# Side-chain substitutions in a minibinder against flavodoxin

The target is flavodoxin from Lactobacillales: MIAANEHEKEETTMATQKTLIVYYSRTGNTRAVAELIQAKIGGDLVQLKTTAARPKNYRAEVELNQEEQENNVLPELETKIPNFANHNRIFIGTPTWNMALPQAVVSFLKEHDFADKTVIPFNTNGGYGAGSVFTQIKREAKGAAVLRGYSVKGGEEISGRLLVIKGNKKVAVAQEVDHWLSAINVK

The starting binder has 67 residues: MTEEEREEAFVRRVKRMLKIYRENRKNGKVTGEEVLAFLQHLRRLYGFDDSDPLFIEKLEEVLRVIR

Backbone model:
Amino acid sequence: MIAANEHEKEETTMATQKTLIVYYSRTGNTRAVAELIQAKIGGDLVQLKTTAARPKNYRAEVELNQEEQENNVLPELETKIPNFANHNRIFIGTPTWNMALPQAVVSFLKEHDFADKTVIPFNTNGGYGAGSVFTQIKREAKGAAVLRGYSVKGGEEISGRLLVIKGNKKVAVAQEVDHWLSAINVK
Amino acid sequence: MTEEEREEAFVRRVKRMLKIYRENRKNGKVTGEEVLAFLQHLRRLYGFDDSDPLFIEKLEEVLRVIR
Repeated sequence: MIAANEHEKEETTMATQKTLIVYYSRTGNTRAVAELIQAKIGGDLVQLKTTAARPKNYRAEVELNQEEQENNVLPELETKIPNFANHNRIFIGTPTWNMALPQAVVSFLKEHDFADKTVIPFNTNGGYGAGSVFTQIKREAKGAAVLRGYSVKGGEEISGRLLVIKGNKKVAVAQEVDHWLSAINVK
Repeated sequence: MTEEEREEAFVRRVKRMLKIYRENRKNGKVTGEEVLAFLQHLRRLYGFDDSDPLFIEKLEEVLRVIR
């Protein structure tokens, strides 16, 4: 038999688990959630960055991303994960921009083979829901077991409150993350 | 940004929002309430007041789509 029998595959994988926590974050909210996950379960923490510099202004980057979404442009990623194949559990963290995935995250999803991996999405949003983010990740991560994701409100540009997952909010989010990880049988 | 550029950018964002809604309405992942909230966000972001004729036009269009 190539591996443990089928009914124990996930448990055997978790016993020899190699976890990747990959995220795209501009304002720091998605990074804060990624760091909370790493603090609870370990794993390799990797930030996605594009080869071409993104606009320094947050609003300008979101508008560039809108254009990329409209034109089906996939930005090239500077970030490389040479041992990606050795990870069997992949957390994918992303904000919701223009009600969908940032195109940098779509690039990541299309560059890697997710067959037989466990994929666990997490998301920060501006208070308008996750949009199509979880549907897109499930569609793009072909052959993966995609678990129930976690979504939480991040900052809001209008108010100037870009990074909000800090202080008391971060404590509350940490408790929600702990409950979520338990609910999906990751911890 | 000129008034025309601002209005064109707003209209373009509303059009994309509705495309995402239509693609995700059946699976329940994007709701009409979320779409209306995002439209208000776009209104504020682009500086239209509640009575602006362009905003009203787009609000009516959105209401027809999410009905």

All structures here are predicted, and every change in binding was computed from them rather than measured.

1. Met17→Ala and Ile20→Gln were made together in the binder's first helix, where both original residues lay against target Met99. Predicted affinity decreased sharply, and the starting design remained the parent. The variant could not be placed reliably on the target. Shortening one nonpolar side chain and making the other polar probably stripped hydrophobic cover from Met99, although their effects cannot be separated.

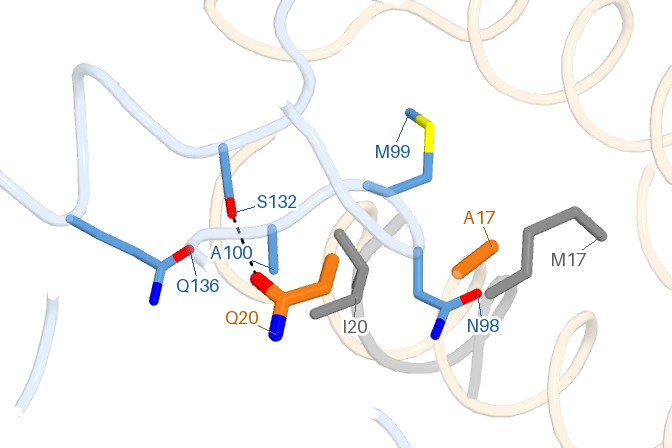
Met17→Ala and Ile20→Gln near target Met99, Ala100 and Ser132, with old side chains gray, new ones orange and target residues blue. Each close-up shows one of several predicted models, with close polar atoms joined by dashes; the text follows the consensus of the predictions, so the two can differ.

2. Arg12→Tyr replaced a first-helix residue that formed a salt bridge with target Glu70. The substitution was expected to reduce affinity and was dropped. Tyrosine still touched Glu70 but offered no positive charge to pair with it, and binder Arg16 lost contact with target Gln69. The missing ion pair was a likely cause.

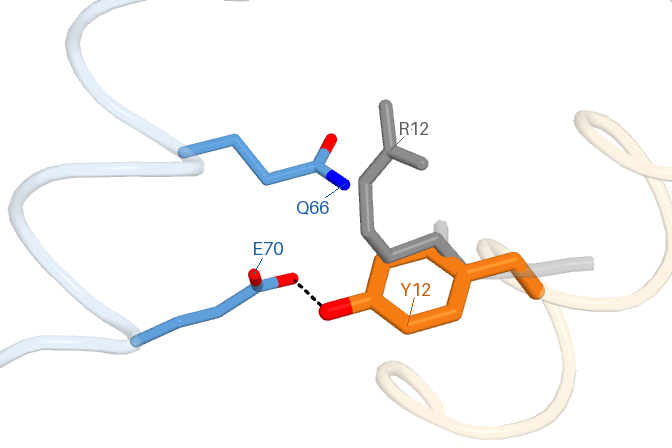
Arg12→Tyr beside target Gln66 and Glu70.

3. Leu45→Met and Tyr46→Arg altered the second helix. The leucine had rested on target Arg59 and Ile158, while the tyrosine only grazed target Glu63. Predicted affinity fell steeply, and neither substitution was kept. No dependable binding mode emerged, so the contacts offered no explanation, and either substitution could have been responsible.

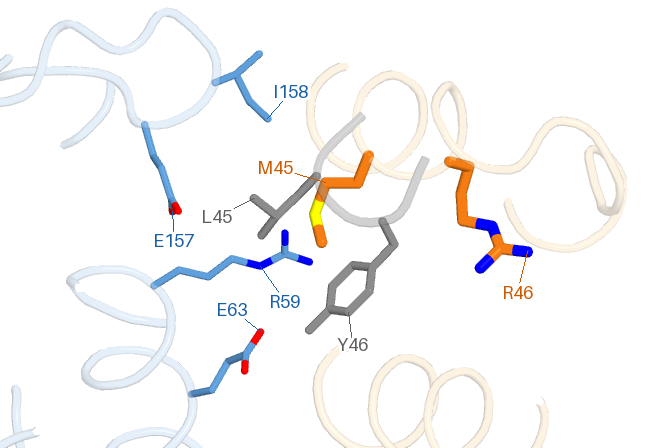
Leu45→Met and Tyr46→Arg, overlaid on the parent's pose, with target Arg59, Glu63, Glu157 and Ile158.

4. Ile20→Met was paired with Phe38→Asp. Ile20 had touched target Met99, and Phe38, in the second helix, had touched both Met99 and target Tyr128. The pair was expected to reduce affinity greatly and was discarded. The variant had no trustworthy pose. Placing a carboxylate against largely nonpolar side chains is costly because it must shed water, which made Asp38 a plausible cause, though not an isolated one.

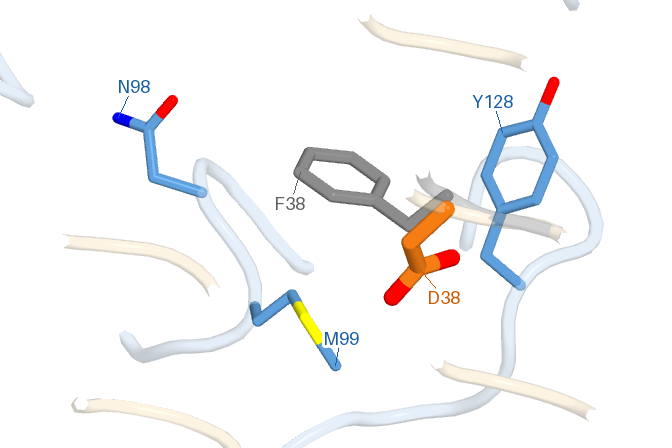
Phe38→Asp, overlaid on the parent's pose, with target Asn98, Met99 and Tyr128.

5. Arg12→Glu and Asn27→Ile replaced the first helix's salt bridge to target Glu70 and its hydrogen bond to target Thr135, respectively. Predicted affinity was essentially unchanged, so the parent stayed. Glu12 made no lasting contact, but binder Arg16 left target Gln69 and took over the bridge to Glu70. Ile27 settled against target Gln136 and Arg139. Binder Ile20 shifted from target Met99 to Glu70, and binder Glu34 left target Tyr128. The replacement bridge may explain why losing Arg12 was tolerated here but not in variant 2.

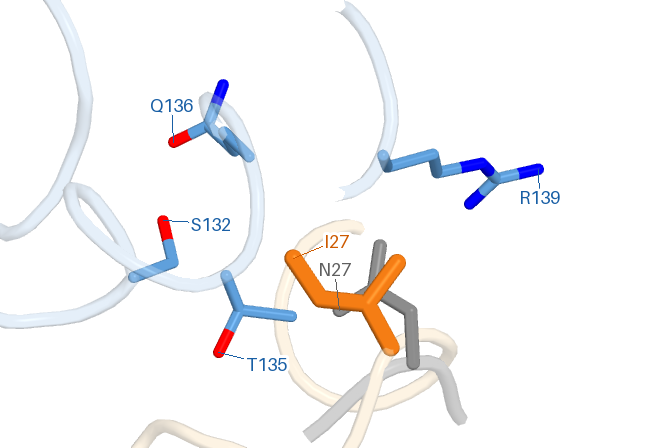
Asn27→Ile, with the parent overlaid on the new pose, near target Thr135, Gln136 and Arg139.

6. Asn24→Tyr, in the first helix, accompanied Glu34→Asp, in the second. The asparagine had contacted target Ser132 and the glutamate target Tyr128. Predicted affinity increased, and this variant became the parent. Tyr24 spread across target Ser132, Thr135 and Gln136 and hydrogen-bonded to Arg139, while Asp34 stayed on Tyr128. Binder Ile20 also gained contact with target Ala100, and binder Val35 with target Met99. A broad ring with a polar tip seemed well suited to this polar helix, but the tyrosine was never tested alone.

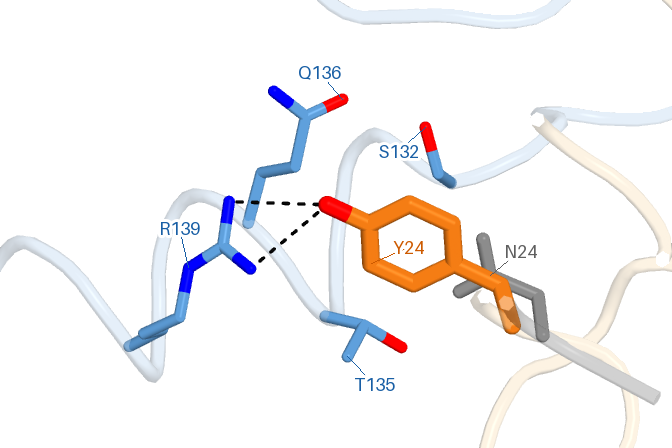
Asn24→Tyr with target Ser132, Thr135, Gln136 and Arg139.

7. Arg13→Ala removed a first-helix side chain that hydrogen-bonded to target Asn98, while Lys58→Met changed a third-helix residue with no persistent target contact. Together they were expected to reduce affinity, and the parent was retained. Ala13 only brushed target Gln66, Met58 stayed off the target, and binder Val35 lost target Met99. The decrease could not be assigned to the missing hydrogen bond, since Met58 might have acted through the binder's own fold.

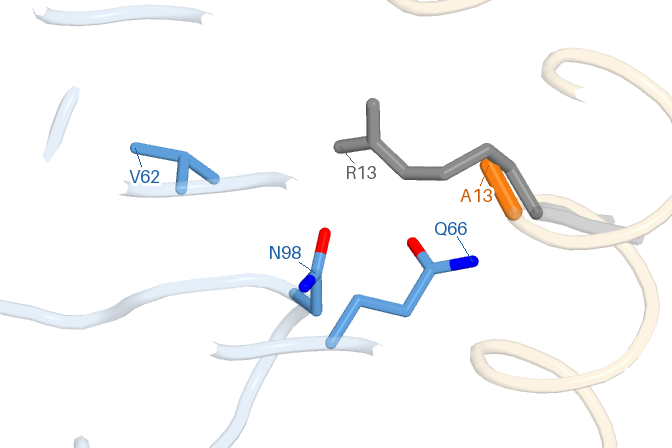
Arg13→Ala near target Val62, Gln66 and Asn98.

8. Arg16→Phe changed a first-helix residue that lay against target Gln69. This single substitution was expected to enhance affinity and was carried forward. The ring contacted target Gln66, Gln69, Glu70 and Asn98, and binder Arg12 gained a backbone hydrogen bond with Gln66, although binder Val35 left target Met99. Even polar side chains have methylene groups and flat faces, and a rigid ring probably covered these better than a flexible arginine.

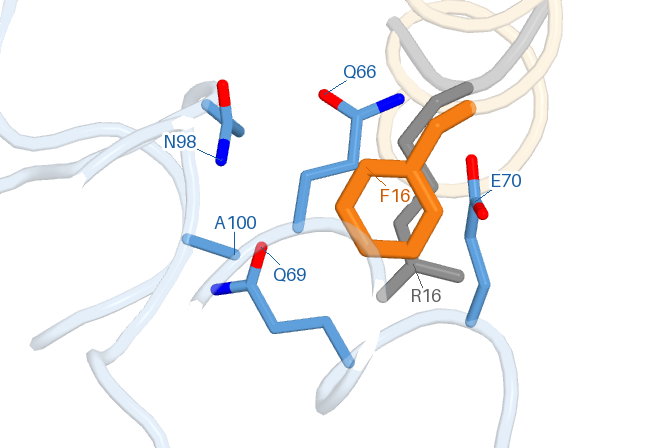
Arg16→Phe among target Gln66, Gln69, Glu70, Asn98 and Ala100.

9. Arg13→Gly was combined with Lys29→Tyr. The arginine had leaned on target Gln66 and hydrogen-bonded to target Asn98, while the lysine, in the loop after the first helix, had skimmed target Gly131 and Thr135. A large decrease in predicted affinity followed, and the pair was not adopted. With no credible pose to inspect, this variant alone could not show which substitution mattered.

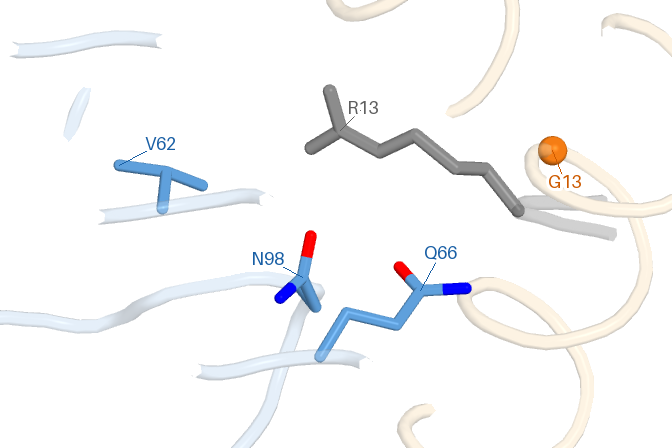
Arg13→Gly, overlaid on the parent's pose, near target Val62, Gln66 and Asn98.

10. Glu23→Asp shortened a first-helix residue that formed a salt bridge with target Arg139, and Phe38→Gln replaced the ring lying on target Asn98, Met99 and Tyr128. Predicted affinity dropped heavily, leaving the parent in place. Asp23 made no stable contact, and Gln38 retained only Met99. Binder Asp34 also left Tyr128, and binder Leu45 lost a backbone hydrogen bond with target Arg59. Both the shorter reach and the missing ring may have contributed.

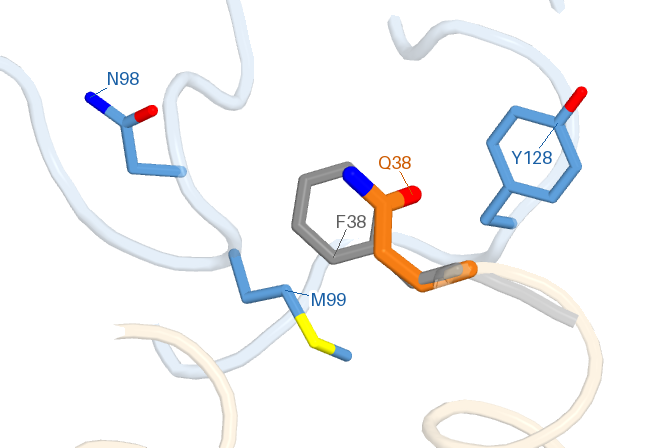
Phe38→Gln with target Asn98, Met99 and Tyr128.

11. Asn27→Asp put a negative charge on a first-helix residue that by now scarcely met target Thr135. Little change in affinity was predicted, and the substitution was not kept. Asp27 sat more closely on Thr135, but binder Tyr24 lost its hydrogen bond to target Arg139. These small changes may have cancelled.

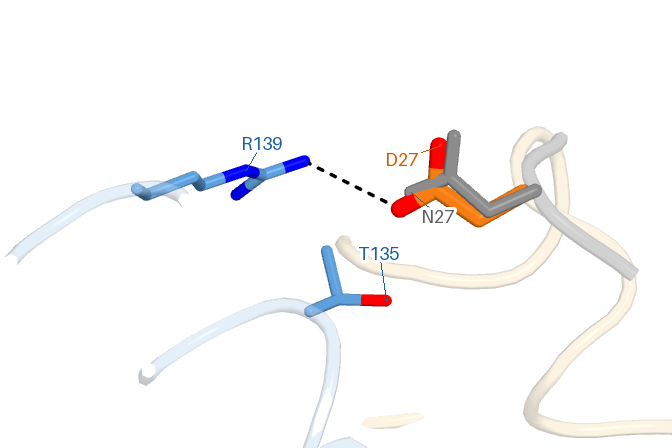
Asn27→Asp near target Thr135 and Arg139.

12. Val30→Gln and Leu45→Tyr were made together. The loop valine had touched target Gly131 and Ser132. The second-helix leucine had contacted target Arg59, Glu157 and Ile158, with a backbone hydrogen bond to Arg59. Predicted affinity stayed about level, and the parent stood. Gln30 kept only Gly131, and Tyr45 exchanged Ile158 for target Val62. Binder His41 gained a hydrogen bond to Glu157, and binder Arg12 traded its bond with target Gln66 for a salt bridge to target Glu63. However, binder Met17 and Ile20 both left target Met99, so polar gains apparently offset lost packing.

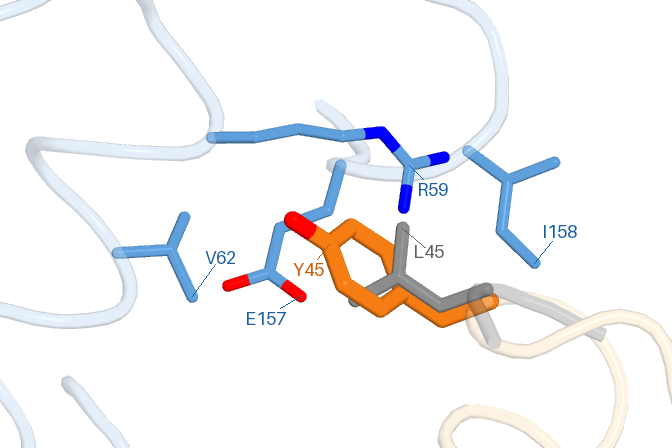
Leu45→Tyr with target Arg59, Val62, Glu157 and Ile158.

13. Arg replaced Glu at a first-helix position paired with target Arg139, giving Glu23→Arg. The substitution was expected to reduce affinity and was set aside. Arg23 lay close to Arg139, so an attraction had probably become a repulsion.

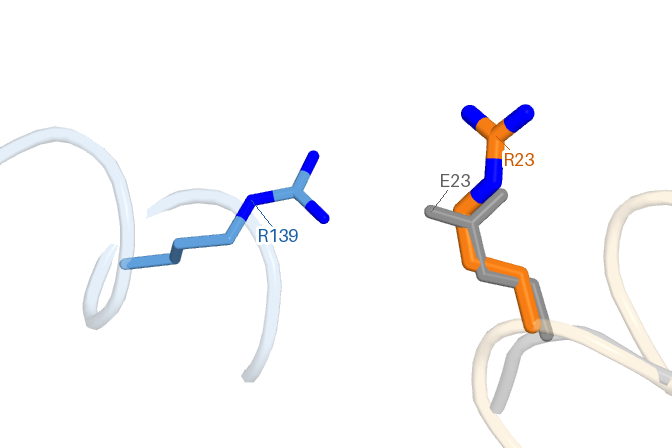
Glu23→Arg beside target Arg139.

14. Arg13→Gly was made alone, removing the side chain that touched target Gln66 and hydrogen-bonded to target Asn98. Predicted affinity increased, and the variant became the parent. Gly13 hardly reached Gln66, binder Phe16 lost that contact, and binder Leu45 lost its backbone bond with target Arg59. These losses did not explain the gain. The arginine was evidently dispensable in this design, which pointed to Tyr29, alone or combined with the glycine, as the problem in variant 9.

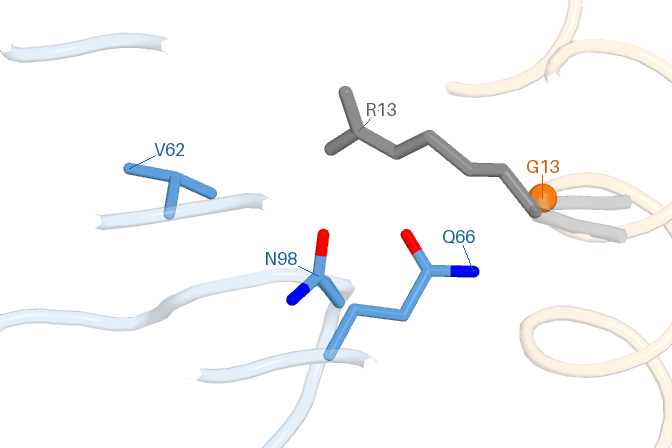
Arg13→Gly near target Val62, Gln66 and Asn98.

15. Glu23→Lys exchanged the acidic partner of target Arg139 for a basic one. It was expected to reduce affinity severely and was not retained. No reliable complex was obtained. Charge repulsion was again the likely reason, though it did not explain why lysine fared so poorly.

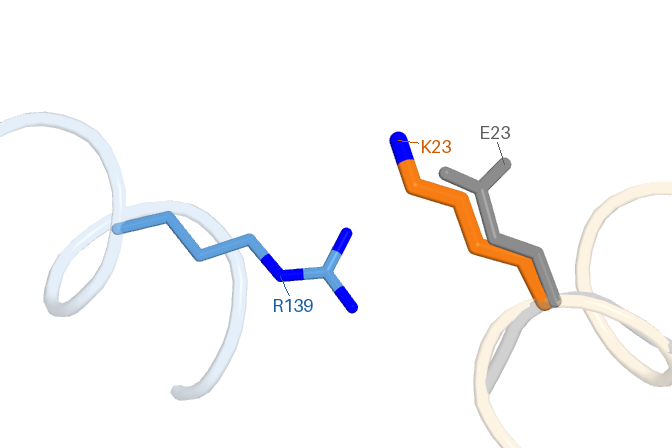
Glu23→Lys, overlaid on the parent's pose, beside target Arg139.

The best design was variant 14, which carried Arg13→Gly, Arg16→Phe, Asn24→Tyr and Glu34→Asp. Its interface was modelled with confidence, and its predicted affinity was far above that of the starting design.

Its sequence was: MTEEEREEAFVRGVKFMLKIYREYRKNGKVTGEDVLAFLQHLRRLYGFDDSDPLFIEKLEEVLRVIR

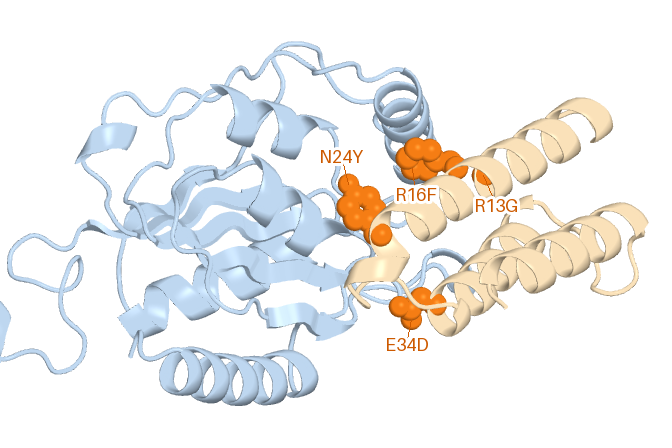
The final complex, with the target pale blue, the binder pale orange and side chains that differ from the start as orange spheres.

The predictions favored a nonpolar center, with binder Met17, Ile20 and Phe38 covering target Met99, and Phe38, His41 and Asp34 meeting target Tyr128. On either side they favored aromatic rings: binder Phe16 against target Gln69, Glu70 and Asn98, and binder Tyr24 along target Ser132, Thr135, Gln136 and Arg139. They also favored complementary charges, namely a binder arginine within reach of target Glu70 and a glutamate at binder position 23 facing target Arg139. Binder Leu45 and Tyr46 completed the interface at target Arg59, Ile158 and Glu63. Glycine was preferred to arginine at binder position 13, while position 27 tolerated varied side chains.

The clearest thing the predictions argued against was a positive charge at binder position 23. On the weaker evidence of paired substitutions, they also discouraged small or polar replacements in the nonpolar center, tyrosine at position 29, and Met45 together with Arg46.